# Fitting a minibinder to a VOC domain-containing protein

A tryptophan ends the target chain, offering a broad aromatic face at one side of a site that also takes in a short helix, several loops and a patch of acidic residues. The target is a VOC domain-containing protein from Actinomycetes, possibly a single domain of it, and the binder is a helical miniprotein of 78 residues.

Target sequence: MHLRHLALPVRDYERSLGFYTKYFGFDATTAQSYPDGTVIVRNADGFDLALHPDAEVSVPSGFLHFGFAMADADAVRVLCARLEADGVAVVERDDEPALVSFKCLDPDGWRVEVYWESAVTVIDKIALHPGRQTRAW

Starting binder: GEAEEAARLIRELRLTPEDRATSQAIVAFYQNAERRLREAERRGEKDDILNARYKAARAGRALRDLLVFLDVVRALQQ

The predicted pose of the binder on its target:
């Protein structure tokens, strides 16, 4: 079973489509419109982002967010700097040897995280030795 | 606890310089997150506590993955 899509209500789907294609690796050539006004766009991983027009969208304050993992800590830093230079609100950040991350606001105020964790290299090395795991979650 | 166990294994095992640095960074991330959580709880500000708890949970996951990795390394060296 795989998580394969996220649906977001948005005030202006063209604005949101532009944001996610510009910064988050969604391919604008994959964008398809549906009769209910939804536009679905896909990234290189085959993950679908569905943008549903809703003039009355209200983003809950607090903890709700979704995130994009990057393979390289410096790529996270570069994207953070680019977003700030373009006037995108960056609302959280961490920069330490085990974690480089930030959260930003999309055009409707949805919180988007971008991160790199050094633990991903450890996870990858565990997978090279599938018969040797002795701990359970 | 688990951070102390990881620190002991890091000292005892033959790790590459990269694996040692990564392992030490994960232990430090956990210890720092736990310290910051205790500080936030002492201050009593609700949003600070929620953020510190989330970061501590994230660090705890990384520490658990590190312990699994260190067990694999130990098994390969026996």
């Amino acid at each position: 079973m795989h998580l394969r899509h996220l649906a977001l209500p948005v005030r202006d789907y063209e604005r949101s489509l532009g944001f996610y294609t510009k910064y988050f690796g969604f391919d604008a050539t994959t964008a398809q419109s549906y009769p209910d006004g939804t536009v679905i766009v896909r990234n290189a991983d085959g993950f679908d982002l569905a943008l549903h027009p809703d003039a009355e969208v209200s983003v809950p304050s607090g903890f709700l967010h979704f995130g994009f993992a990057m393979a390289d800590a410096d790529a996270v830093r570069v994207l953070c700097a680019r977003l700030e230079a373009d006037g995108v609100a960056v609302v959280e950040r961490d920069d330490e040897p085990a974690l480089v991350s930030f959260k930003c606001l999309d055009p409707d105020g949805w919180r988007v995280e971008v991160y790199w964790e050094s633990a991903v290299t450890v996870i990858d090395k565990i997978a090279l030795h599938p018969g040797r795991q002795t701990r359970a979650w | 606890g688990e951070a102390e166990e990881a620190a002991r294994l890091i000292r005892e095992l033959r790790l590459t310089p990269e694996d040692r640095a990564t392992s030490q960074a994960i232990v430090a991330f956990y210890q720092n997150a736990e310290r910051r959580l205790r500080e936030a709880e002492r201050r009593g500000e609700k949003d600070d506590i929620l953020n510190a708890r989330y970061k501590a949970a994230r660090a705890g996951r990384a520490l658990r993955d590190l312990l699994v990795f260190l067990d694999v390394v130990r098994a390969l060296q026996q």

All structures and effects on binding here were computed, and none was measured. Each variant was made from, and compared with, the best design so far, called the working design.

## Helix 2 and the acidic patch

For F29R, the predicted verdict was an improved binder. In binder helix 2, F29 had rested against target A98 and L99. Arginine kept both contacts, reached E96 and formed a salt bridge with E117, while binder N51 and K55 gained polar contacts with target E92. A long side chain with a positive tip plausibly suited this hydrophobic spot bordered by acids. F29R entered the working design.

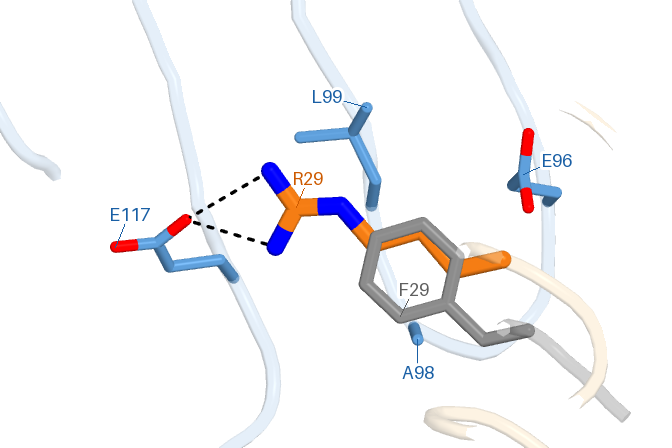
F29R beside target E96, A98, L99 and E117, with the old side chain gray, the new one orange and target residues blue. In every panel, a dashed line is a polar contact in that particular model; the text counts only contacts that most of the models share.

R36Q was classified as reducing predicted affinity. Farther along helix 2, R36 had formed salt bridges with target D94 and E96. The shorter, neutral glutamine found no lasting partner, and binder N51 lost its hydrogen bond to target E92. Positive charge appeared to matter here, and R36 stayed.

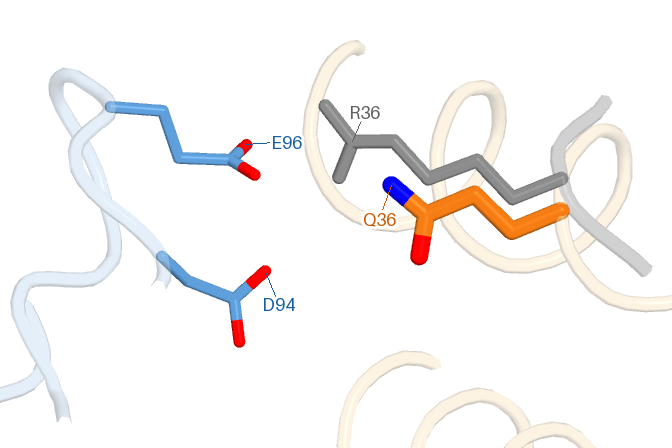
R36Q with target D94 and E96.

## The target helix and the rim around E96

F69L was predicted to be unfavorable for binding. In binder helix 3, the F69 ring had covered target V120, T121, V122 and K125, whereas leucine reached only V120. The binder shifted, and although its L76 gained target W137, its D19 lost a salt bridge with K125 and its V72 left V122. Poorer coverage of the target helix was a likely cause.

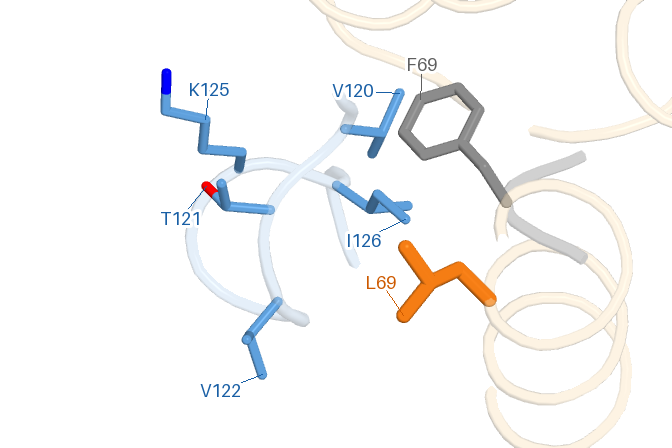
F69L with target V120, T121, V122, K125 and I126.

Modelling suggested that F69I had little effect on recognition of the target. Isoleucine also gave up T121 and K125, and binder V72 again left V122, but the new side chain itself touched both V120 and V122. An aromatic ring therefore seemed dispensable, and holding V122 may have separated isoleucine from leucine. F69 was retained.

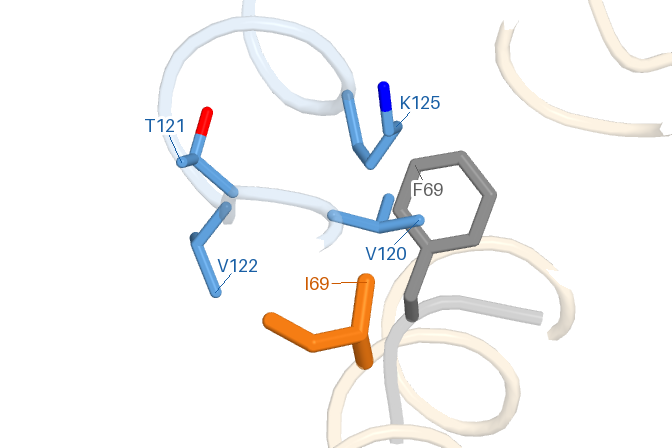
F69I with target V120, T121, V122 and K125.

The N32S variant showed reduced predicted binding. Both asparagine and serine at this helix 2 position formed a hydrogen bond with target E96, so the contacts did not explain the difference. N32 stayed.

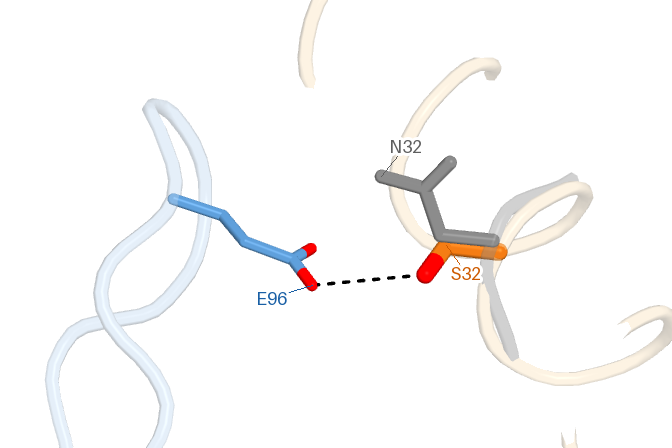
N32S with target E96.

Judged against the working design, R29W conferred about the same computed binding. Tryptophan kept target E96, A98 and L99 and replaced the E117 salt bridge with a packing contact. The binder shifted, gaining target A119, I123 and I126 while losing contacts with V120 and V122. Unlike the original phenylalanine, both arginine and tryptophan reached E96 and E117, so reach may have mattered as much as charge. R29 remained.

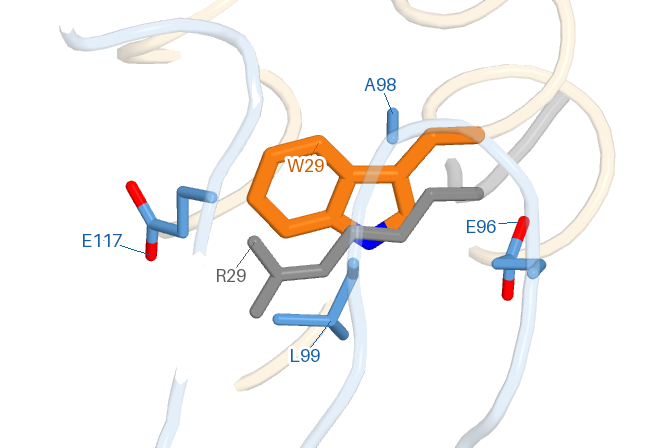
R29W with target E96, A98, L99 and E117.

For L76M, the predicted verdict was an equivalent binder. Near the end of helix 3, L76 had lain against target K125 and H129, with a backbone hydrogen bond to R132. Flexible methionine kept K125 and exchanged the others for L128, apparently an even trade, and was not adopted.

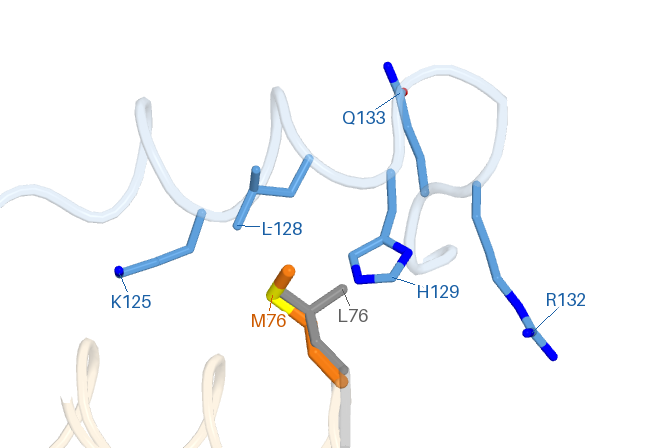
L76M with target K125, L128, H129, R132 and Q133.

## Along helix 3 and beside P97

R58T was classified as strongly reducing predicted affinity. From the middle of helix 3, R58 had formed salt bridges with E113 and E117 on the target's strands. With short, uncharged threonine, the binder could no longer be placed reliably on the target, so no new contacts could be described.

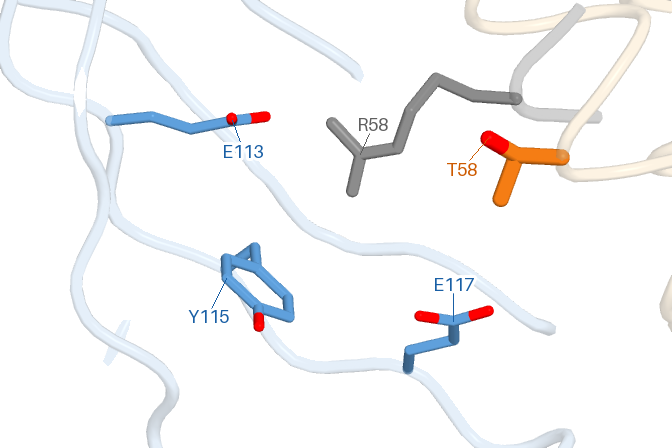
R58T with target E113, Y115 and E117.

R58N was predicted to be highly unfavorable for binding, and the binder's placement was again uncertain. Asparagine can donate hydrogen bonds but lacks arginine's length and charge. Together, the two variants suggested that R58 anchored the binder to the glutamates, and it was kept.

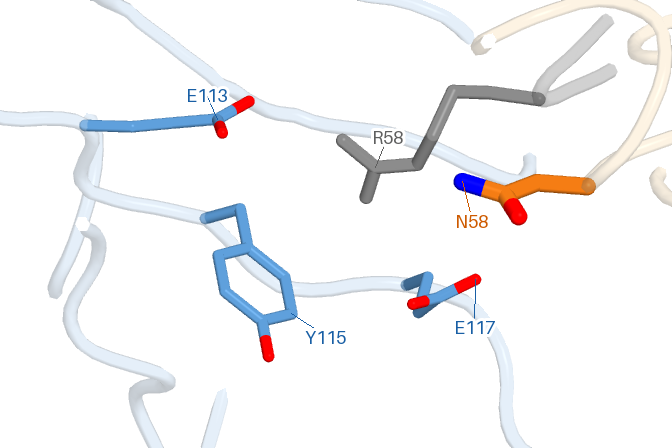
R58N with target E113, Y115 and E117.

Modelling suggested that L76F left recognition essentially unchanged. The ring kept target K125 and H129 and added I126 and Q133, while the backbone hydrogen bond to R132 disappeared. This position seemed to accept several hydrophobic shapes, and leucine stayed.

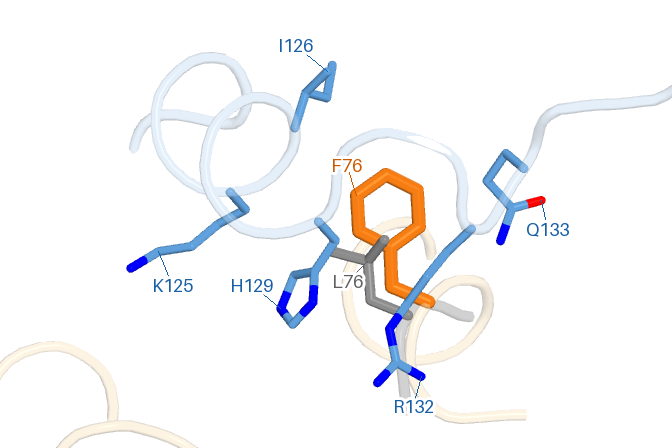
L76F with target K125, I126, H129, R132 and Q133.

The Y54D variant showed improved predicted binding. In helix 3, Y54 had leaned on target F63 and H65 and made a hydrogen bond to the histidine. Aspartate touched only F63, and binder R58 lost its salt bridge with E117. These losses did not explain the gain, though a smaller side chain might have fitted more easily against this loop. Y54D joined F29R in the working design.

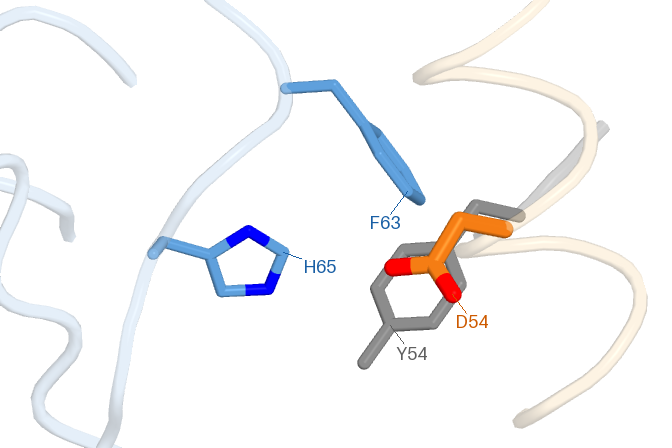
Y54D with target F63 and H65.

Judged against this updated design, Q78I conferred no clear change in computed binding. At the binder's C-terminus, glutamine and isoleucine alike only grazed target R132, probably leaving the added hydrophobic surface little to do. Q78 was retained.

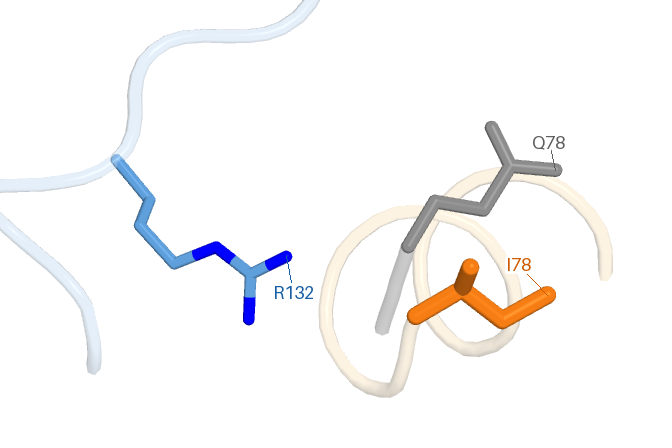
Q78I with target R132.

For A25T, the predicted verdict was an impaired binder. Threonine in helix 2 met target P97 and A98 just as alanine had, but binder L50 lost target F63 and binder L76 lost its backbone hydrogen bond to R132. The branched side chain may have crowded a close fit, and it is also less suited to a helix. A25 stayed.

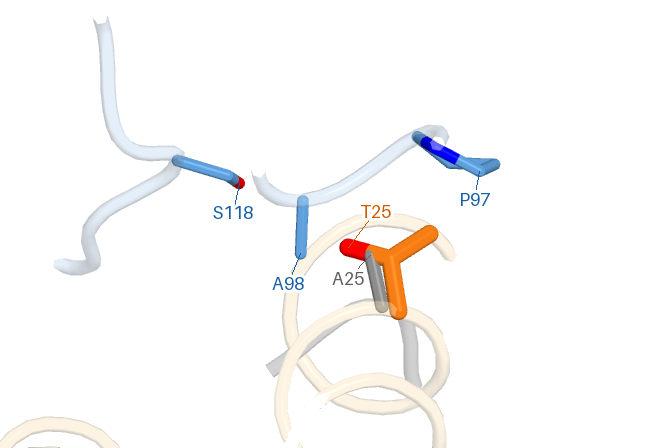
A25T with target P97, A98 and S118.

## The target's C-terminal segment and flanking loops

D65V was classified as enhancing predicted affinity. In the working design, D65 of helix 3 had only brushed target V120, whereas valine nestled against V122, I123 and W137. The binder shifted, bringing its R64 onto W137 and its L67 and E5 to R135, the latter through a salt bridge. Contacts with target V120 and T121 were lost. This greasy patch probably suited valine better than a carboxylate, which is costly to strip of water. D65V was carried forward.

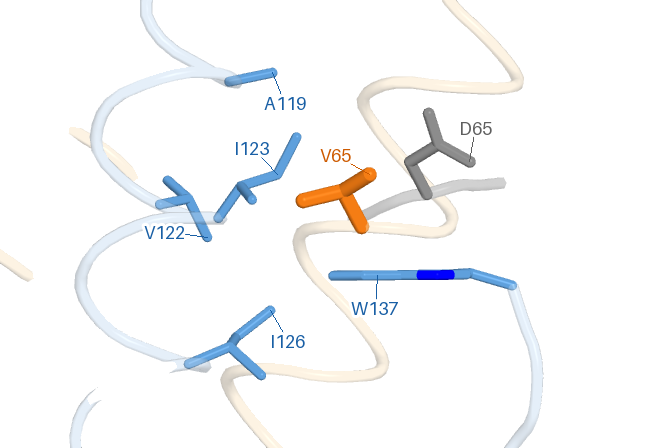
D65V with target A119, V122, I123, I126 and W137.

D19P was predicted to be unfavorable for binding. Early in helix 2, D19 had formed a salt bridge with target K125, while proline scarcely reached V120. The binder moved, gaining contacts with target E92 and V120 but losing the links from its E5 to R135, R64 to W137 and V65 to V122. Either the missing charge or proline's rigid backbone could have been responsible. D19 remained.

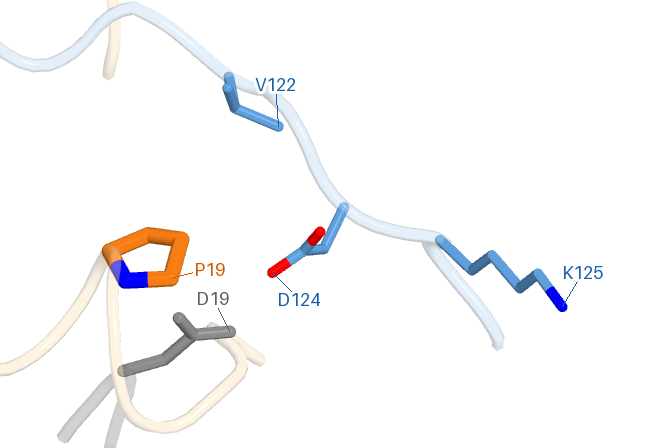
D19P with target V122, D124 and K125.

Modelling suggested that N51D hindered recognition. In helix 3, N51 had touched target F63 and formed hydrogen bonds with E92 and the backbone of G62. Aspartate lost all three and placed a negative charge near E92, and binder D47 also let go of G62. Replacing a hydrogen-bond donor with a repelling acid was the likely cost, and N51 was kept.

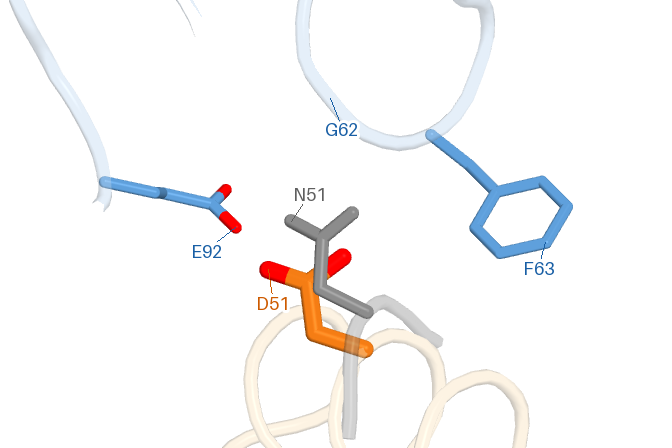
N51D with target G62, F63 and E92.

The I26L variant showed about the same predicted binding. In helix 2, I26 had skimmed target A98, S118, A119 and V122. Leucine settled against A98, and binder N51 added packing with target E92. Either isomer seemed adequate at this loose contact, and I26 stayed.

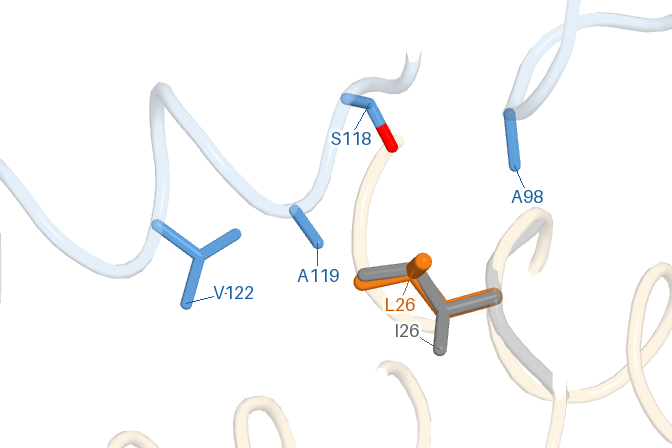
I26L with target A98, S118, A119 and V122.

Judged against the working design, D71F conferred diminished computed binding. In helix 3, D71 had made a hydrogen bond to target T134 and a salt bridge with R135, but phenylalanine found no steady partner. The binder shifted toward contacts with V120 and V122 through its L66, F69 and V72, losing the same E5, R64 and V65 links as with D19P. This polar stretch apparently suited an acid, and D71 remained.

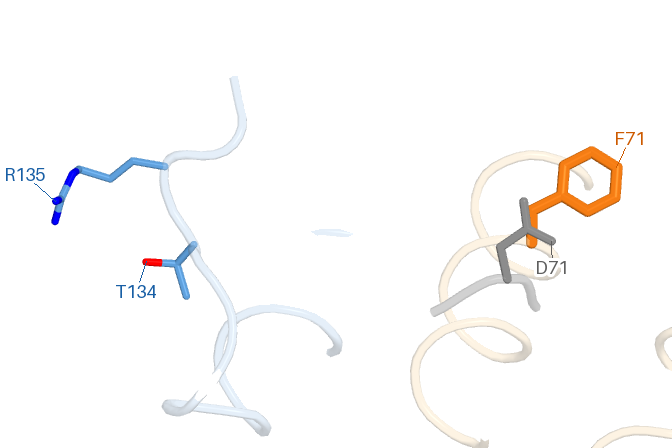
D71F with target T134 and R135.

## The whole interface

The best design carried F29R+Y54D+D65V. It was predicted to bind far better than the starting design, with a confidently modelled interface.

Final binder: GEAEEAARLIRELRLTPEDRATSQAIVARYQNAERRLREAERRGEKDDILNARDKAARAGRALRVLLVFLDVVRALQQ

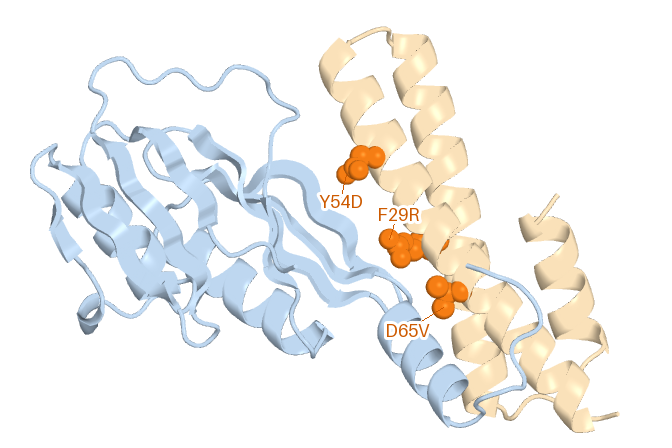
The final complex, with the target pale blue, the binder pale orange and side chains that differ from the start as orange spheres.

The predictions favored positive charge facing the target's acidic patch: above all binder R58 at E113, along with R36 at D94 and E96. Position 29 did best with a long side chain spanning A98, L99 and E117, whether arginine or tryptophan. Against target V122, I123 and W137, valine was preferred to aspartate at binder position 65, and phenylalanine or isoleucine served at 69.

Around this core, the predictions favored binder aspartates at 19 and 71, facing target K125 and R135, and an asparagine at 51 bonding with G62 and E92. For less clear reasons, they also preferred alanine at 25, asparagine at 32 and aspartate over tyrosine at 54. Binder positions 26, 76 and 78 tolerated the substitutions tried. The changes to avoid, on these predictions, were shorter neutral residues at 36 or 58, an acid at 51, proline at 19, threonine at 25, serine at 32, leucine at 69 and phenylalanine at 71.